Improving a minibinder against a Thiothrix Uma2 family endonuclease

The target is a Uma2 family endonuclease from Thiothrix, or possibly one domain of it.

Target sequence: MSAATLPNTASEPEEKLITADELFAMADTSGFELIRGQLHPMPPTGYEHGETESDIAFCLKSFVRQQNLGKVMTGEVGMYIRRAPDSVRAADVLFISHQRLQQVQSKSYLDVAPELVVEVLSPRDSWVDMAEKLEDYFSIGVVQVWFANPRNKTLQVFTSVTDSVLLRGEERVPTIPFLPGFTLNVSDIYN

Starting binder: MRLVDIFRNAGDKGKTDEIMKVLAEDEKLKKVFLTFMTNMYDFRGNEDSDDYKFYKKVLKKFEQ

Co-folded model of the target and the binder:
């Protein structure tokens, strides 16, 4: 084993810290988040995660495009959370209004918070990591965070770290001020 | 105390009483913690885990 094959520094908190610029410059940026200067791997997801993500994105994007309200993005879009040490989170789905998008100055990750972030849960998600994501997103000015859980076919809609509703079946997402007229029953994202 | 701090200290026996007091005194935090645990609980694991034992203590305390 050569020195070039030493274990990578992912999930090693006492090792050297990585900046968001270094993350973006990597030859392959997919599959990692940056959490307080440490790389956090995001391995491939299961097919139910992908199906749910696609259904949510379709429902949102169909409406957002029809009403010309902004942009819906997928594909683990990076968002700057904090600097020194740097954190960059990768969202499954997000909505950003035209007004907020016009404020973006970065050529890489979003440096302006979207109004909506959607995370589709996987079996590997820990309670600590998901709670930390929730705090991170609200700290930068996200307005709502959705946790969609394909295992139990639920959608939890957070309007703050401590205010949420848990929805299932034919229950409807409450009125969303930044998406006027948008409606969604939870069953619409789980076939 | 933040929601993330509660999860980080789940299963730390030296912190259990402090956490229970915080949850008893903050209804919004208690509600989101219980809802979050219930929705995200994945019982593929071991009923003997410290996380599961902590979750059961919280349910016993606040569902009775």
């Amino acid at each position: 084993m050569s020195a070039a094959t030493l274990p990578n520094t992912a999930s090693e908190p006492e090792e050297k810290l990585i900046t968001a610029d270094e993350l973006f410059a990597m030859a392959d940026t997919s599959g990692f988040e940056l959490i307080r200067g440490q790389l956090h791997p995001m391995p491939p997801t299961g097919y139910e995660h992908g199906e749910t993500e696609s259904d949510i994105a379709f429902c949102l994007k169909s409406f957002v495009r029809q009403q010309n309200l902004g942009k819906v993005m997928t594909g683990e879009v990076g968002m700057y959370i904090r600097r020194a040490p740097d954190s960059v989170r990768a969202a499954d789905v997000l909505f950003i209004s035209h007004q907020r998008l016009q404020q973006v100055q970065s050529k890489s990750y979003l440096d302006v918070a979207p109004e909506l972030v959607v995370e589709v849960l996987s079996p590997r998600d820990s309670w600590v990591d998901m709670a930390e994501k929730l705090e991170d997103y609200f700290s930068i000015g996200v307005v709502q965070v959705w946790f969609a859980n394909p295992r139990n076919k639920t959608l939890q809609v957070f309007t703050s770290v401590t205010d949420s509703v848990l929805l299932r079946g034919e229950e409807r997402v409450p009125t969303i001020p930044f998406l006027p007229g948008f409606t969604l029953n939870v069953s619409d994202i789980y076939n | 105390m933040r929601l993330v701090d509660i999860f980080r200290n789940a299963g730390d026996k030296g912190k259990t009483d402090e956490i229970m007091k915080v949850l008893a005194e903050d209804e919004k935090l208690k509600k989101v913690f219980l809802t979050f645990m219930t929705n995200m609980y994945d019982f593929r694991g071991n009923e003997d885990s410290d996380d599961y034992k902590f979750y059961k203590k919280v349910l016993k305390k606040f569902e009775q």

Every structure and binding outcome here comes from computation rather than measurement.

Step 1 puts threonine in place of the binder's Met40, which sits in helix 3 against the target's Leu121 and Met130. Would this variant bind better or worse than the starting design, our first reference?

Result: Better; predicted binding improves, and the variant becomes the reference. Thr40 still meets Met130 and adds a backbone hydrogen bond with the target's Trp127, while the binder's Phe43 reaches the target's Arg151. The shorter side chain may let the helix settle closer.

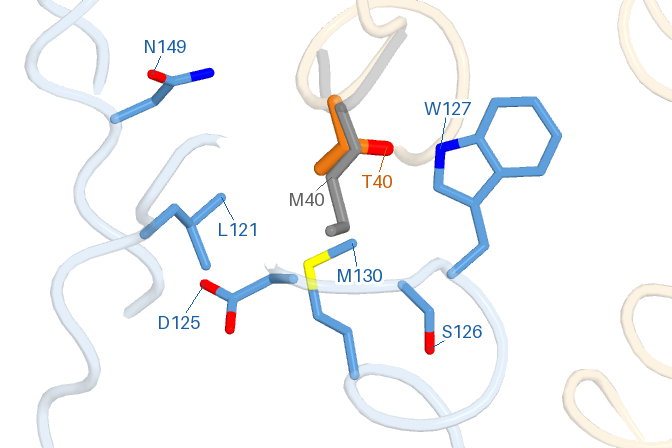
Threonine in place of Met40 near the target's Leu121, Trp127 and Met130, with the old side chain gray, the new one orange and target residues blue. Each close-up shows one of several predicted models, with close polar atoms joined by dashes; some don't hold up in repeat predictions, and the text doesn't count them.

Step 2 tries aspartate in place of Leu3 and methionine in place of Arg8, both in binder helix 1. Leu3 touches the target's Ala131. Arg8 lies near its Val128 and Arg36 and forms a salt bridge with its Glu132. Is the pair likely to harm binding?

Result: Yes, predicted binding falls sharply, and we discard it. No reliable pose emerges. Putting charge on a greasy contact and removing a salt bridge could each be costly.

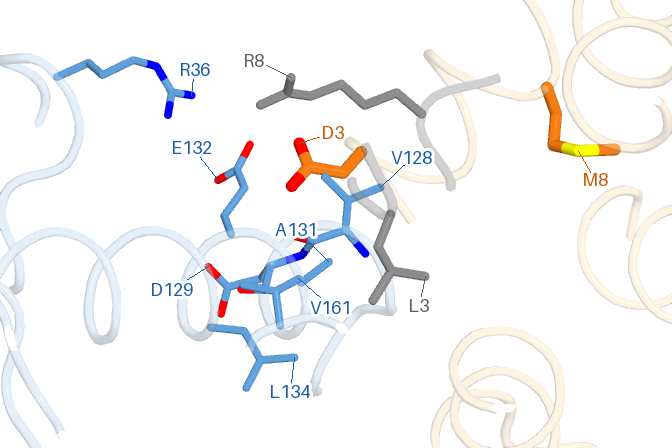
Aspartate in place of Leu3 and methionine in place of Arg8, overlaid on the earlier pose by the target's Val128, Ala131 and Glu132.

Step 3 brings proline in place of Val32, histidine in place of Asn39 and tryptophan in place of Tyr41, all in binder helix 3. Val32 touches the target's Thr162, Asn39 hydrogen-bonds to its Asn149, Asn152 and Thr154, and Tyr41 grazes its Trp127. Do these mutations impair binding?

Result: Yes, severely in the prediction, so the reference stays. The pose becomes uncertain. Proline may disrupt the helix and histidine may not fit asparagine's polar site, but the causes cannot be separated.

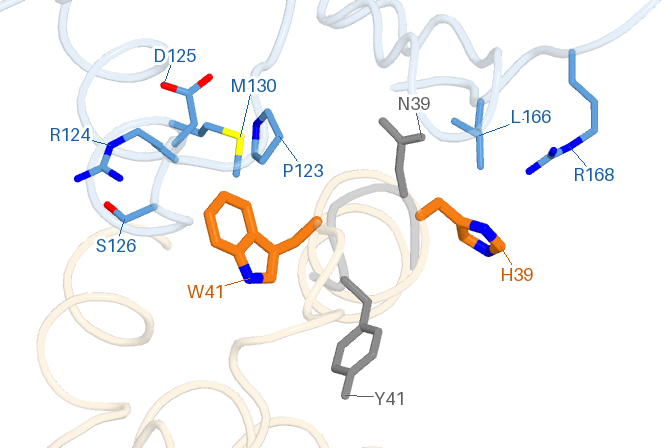
Histidine in place of Asn39 and tryptophan in place of Tyr41, with the target's Pro123, Met130 and Leu166.

Step 4 places tyrosine in place of Val4, tryptophan in place of Phe7 and aspartate in place of Asn39. Val4 touches the target's Ala131 and Glu132, Phe7 its Trp127, Val128 and Ala131, and Asn39 holds the hydrogen bonds just described. Is this bad news for binding?

Result: Yes, predicted binding suffers badly, and nothing is kept. Again there is no dependable pose. Larger rings may crowd helix 1, and aspartate lacks asparagine's side-chain hydrogen-bond donor.

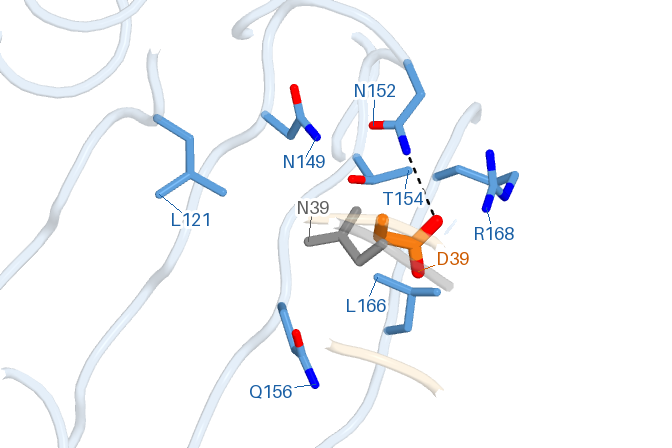
Aspartate in place of Asn39 among the target's Asn149, Asn152 and Thr154.

Step 5 puts aspartate in place of Thr35 and phenylalanine in place of Arg44. Thr35 touches the target's Leu166, and Arg44 rests on its Pro123, hydrogen-bonding to the backbone there. What happens to the interaction?

Result: It tightens in the model, and both mutations carry forward. Asp35 still touches Leu166, while Phe44 spreads over the target's Asp125, Ser126, Trp127 and Met130. That broader packing plausibly drives the gain, although neither mutation is tested alone.

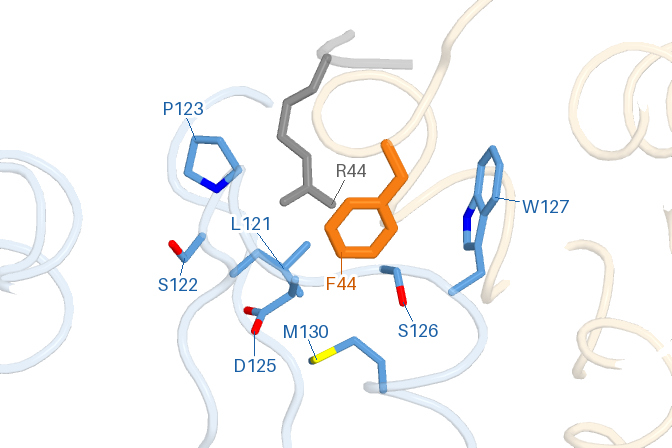
Phenylalanine in place of Arg44, with the old binder overlaid on the new pose near the target's Pro123, Trp127 and Met130.

Step 6 tries glutamate in place of Asp42 and glutamate in place of Tyr55. Asp42 hydrogen-bonds to the target's Asn149 and, through backbone, its Arg151. Tyr55, in binder helix 4, has no regular target contact. How does the variant compare with the reference?

Result: It is predicted to bind more weakly and is set aside. Glu55 reaches the target's Trp127, but Glu42 loses both hydrogen bonds. Its extra carbon may overshoot this polar site.

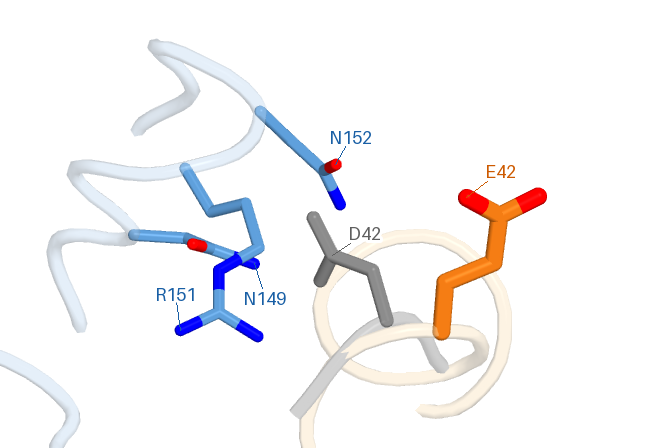
Glutamate in place of Asp42 beside the target's Asn149, Arg151 and Asn152.

Step 7 introduces methionine in place of Ala10, in helix 1, and serine in place of Asp42. Ala10 makes no lasting target contact, while Asp42 bonds to the target's Asn149 and Arg151. Should we expect better or worse binding?

Result: Better; computed binding improves, giving a new reference. Met10 reaches the target's Trp127, and Ser42 keeps both hydrogen bonds while adding one to its Asn152. Either could help, and position 42 seems to suit a short polar side chain.

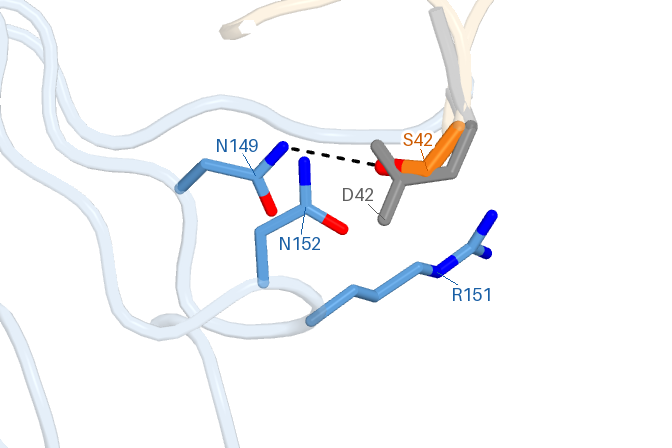
Serine in place of Asp42 with the target's Asn149, Arg151 and Asn152.

Step 8 uses glutamate in place of Asp17 and alanine in place of Asp51. Asp17, in binder helix 2, lies off the interface, and Asp51, in helix 4, touches the target's Trp127. Is harm likely?

Result: No, the prediction is about neutral, and the reference stands. Glu17 stays off the target and Ala51 only brushes Trp127, suggesting that this contact contributes little.

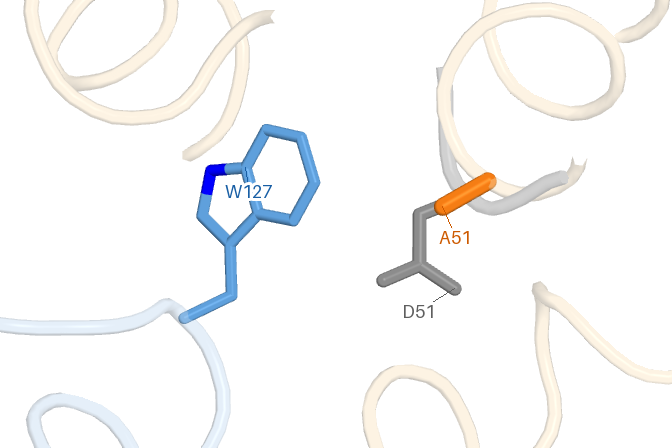
Alanine in place of Asp51 next to the target's Trp127.

Step 9 puts glutamine in place of Lys31, tyrosine in place of Phe36 and tryptophan in place of Phe43. Lys31 hydrogen-bonds to the backbone of the target's Ser164. Phe36 nestles among its Trp127, Met130, Ala131, Phe147 and Phe158, and Phe43 lies between its Leu121–Pro123 and Asn149–Arg151 stretches. Is binding impaired?

Result: Yes, modelled binding is impaired, and we drop all three. Gln31 loses its contact. Tyr36 hydrogen-bonds to the backbone of Trp127 and Ala131 but leaves Phe158, and Trp43 bonds to Asn149. The new bonds may not repay the cost of fitting larger, more polar rings.

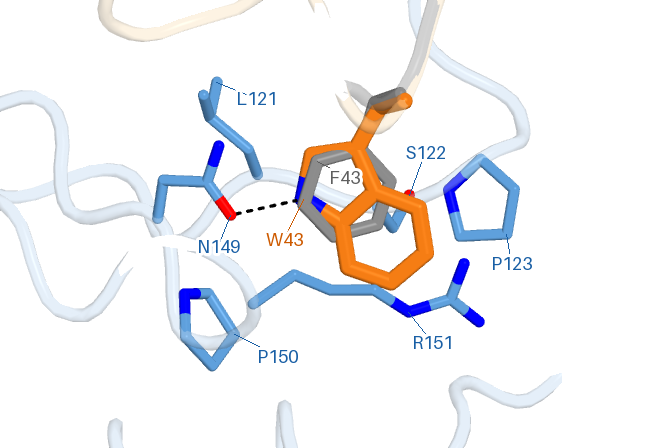
Tryptophan in place of Phe43 among the target's Leu121, Pro123, Asn149 and Arg151.

Step 10 tests threonine in place of Met10, phenylalanine in place of Leu29 and leucine in place of Phe44. Met10 touches the target's Trp127, Leu29 skims its Thr162, and Phe44 covers its Asp125–Trp127 and Met130. Is this bad news?

Result: No, predicted binding is much the same, so the reference remains. Thr10 lets go of Trp127 and Leu44 loses only Met130, while Phe29 settles against Thr162. Gains and losses may cancel, and position 44 apparently need not be aromatic.

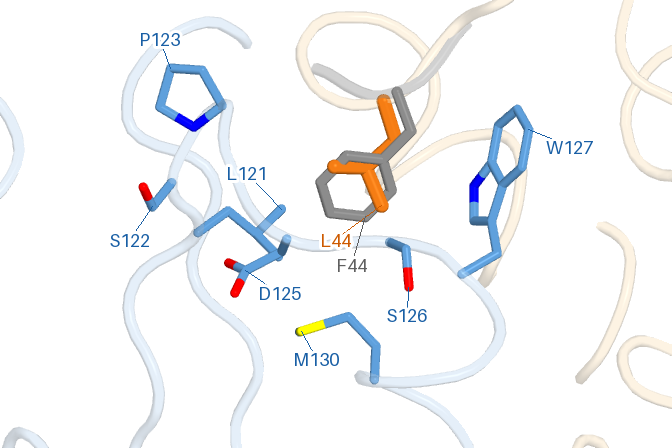
Leucine in place of Phe44 near the target's Asp125, Ser126, Trp127 and Met130.

Step 11 brings glutamate in place of Lys28 and isoleucine in place of Phe43. Lys28 forms a salt bridge with the target's Asp163, and Phe43 spans its Leu121–Pro123 and Asn149–Arg151. What does this do to the interaction?

Result: Nothing notable; the computed interaction holds, and neither mutation is adopted. Glu28 gives up the salt bridge, which seems dispensable. Ile43 retains Leu121, Pro123, Asn149 and Arg151, so a smaller hydrophobic residue appears adequate.

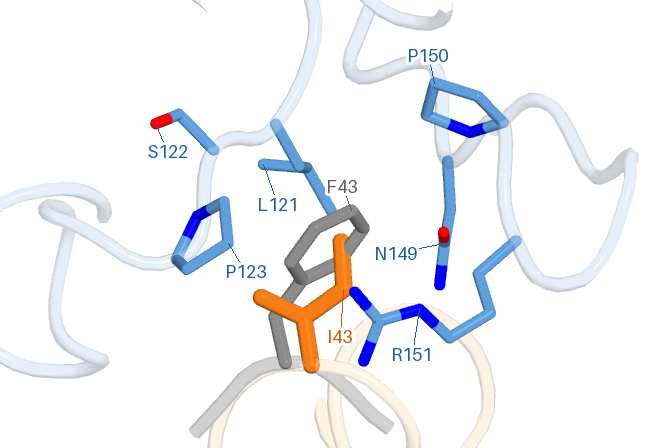
Isoleucine in place of Phe43 with the target's Leu121, Pro123, Asn149 and Arg151.

Step 12 puts isoleucine in place of Phe7 and alanine in place of Val22. Phe7 meets the target's Trp127, Val128 and Ala131, while Val22, in binder helix 2, is away from the interface. How does this variant bind?

Result: More tightly than the reference, by prediction, and it takes over. Ile7 keeps the same partners and Ala22 gains none, so their contacts do not explain the improvement. A more compact residue may simply sit better at position 7.

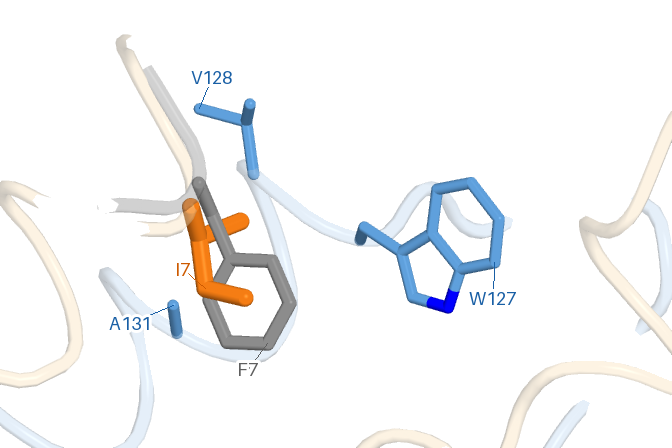
Isoleucine in place of Phe7 against the target's Trp127, Val128 and Ala131.

Step 13 tries tyrosine in place of Val32 and tyrosine in place of Met37. Val32 rests on the target's Phe158 and Thr162, and Met37 on its Trp127. Would binding be better or worse?

Result: Far worse in the prediction, so both are discarded. Tyr37 still touches Trp127, but Tyr32 trades Phe158 for the target's Val161, and the binder's Ile7, Lys31 and Asp35 each lose a contact. The bulky rings probably shift the binder.

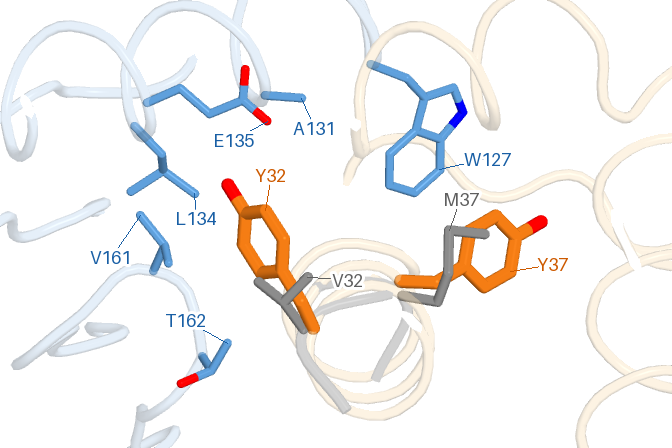
Tyrosine in place of Val32 and of Met37, with the old binder overlaid on the new pose near the target's Trp127, Val161 and Thr162.

Step 14 combines leucine in place of Ile19, valine in place of Tyr41 and asparagine in place of Asp50. Of these binder residues, only Tyr41 meets the target, glancing off its Trp127. Is the combination likely to be harmful?

Result: No, it is predicted to be beneficial and becomes the reference. Val41 now sits against Trp127, perhaps fitting more snugly than the ring. Leu19 and Asn50 stay off the target but could contribute through the binder's fold.

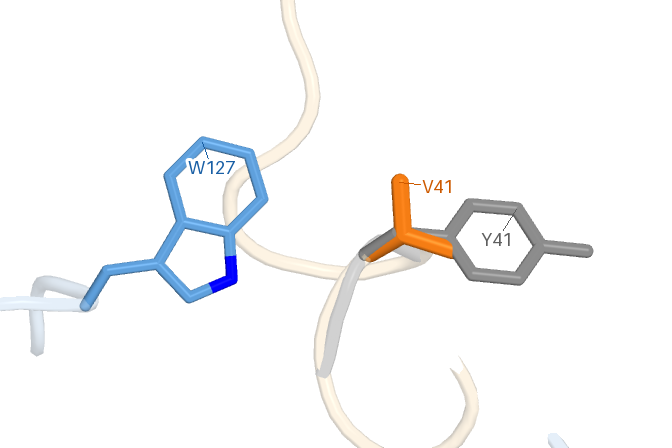
Valine in place of Tyr41 beside the target's Trp127.

Step 15 puts glutamine in place of the binder's Phe36, which is surrounded by the target's Trp127, Met130, Ala131 and Phe147. Does this impair binding?

Result: Yes, predicted binding drops steeply, and the reference is unchanged. Gln36 makes only faint contacts around the pocket. This lone mutation points to Phe36 as an anchor, probably because a polar amide cannot replace its hydrophobic packing.

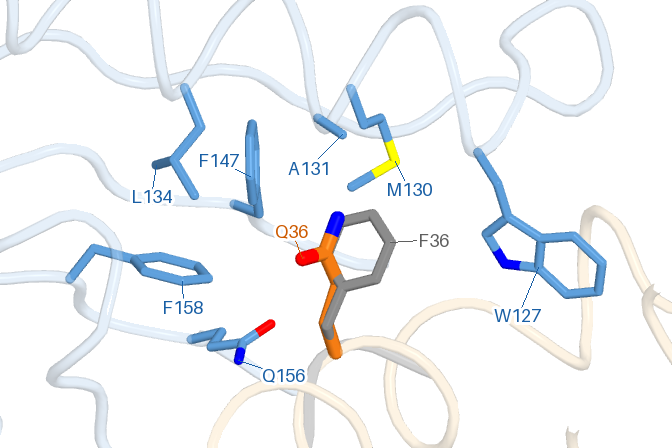
Glutamine in place of Phe36 among the target's Trp127, Met130, Ala131 and Phe147.

The best design overall comes from step 14 and carries the mutations of steps 1, 5, 7, 12 and 14. It is predicted to bind far better than the start, with a confidently modelled interface.

Final binder: MRLVDIIRNMGDKGKTDELMKALAEDEKLKKVFLDFMTNTVSFFGNEDSNDYKFYKKVLKKFEQ

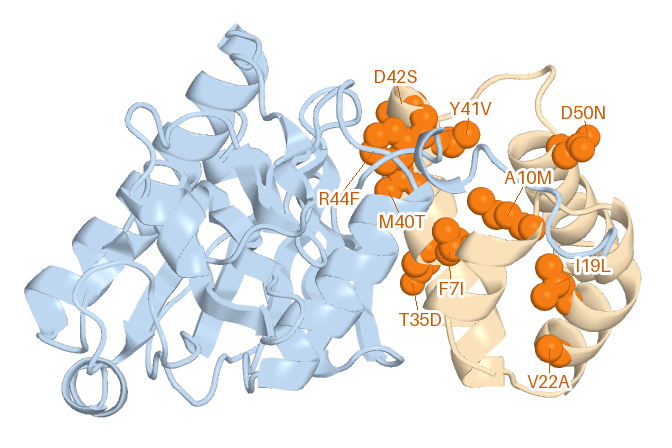
The final complex, with the target pale blue, the binder pale orange and side chains that differ from the start as orange spheres.

For this target, the predictions favor a hydrophobic center with short polar residues alongside. Keep the binder's Phe36 in the pocket by the target's Met130, Ala131 and Phe147, and surround the target's Trp127 with the binder's Ile7, Met10, Met37, Val41 and Phe44. Binder positions 43 and 44 suit phenylalanine but appear to tolerate isoleucine and leucine, respectively. Compact hydrogen-bonding residues suit the positions between: Thr40 toward the target's Trp127, and Asn39 and Ser42 toward its Asn149 region.

The clearest thing to avoid is a polar amide at binder position 36. Be wary also of tryptophan at 7, proline or tyrosine at 32, glutamate at 42, replacing Asn39, and changing Leu3 and Arg8 together, though these warnings all come from combined mutations.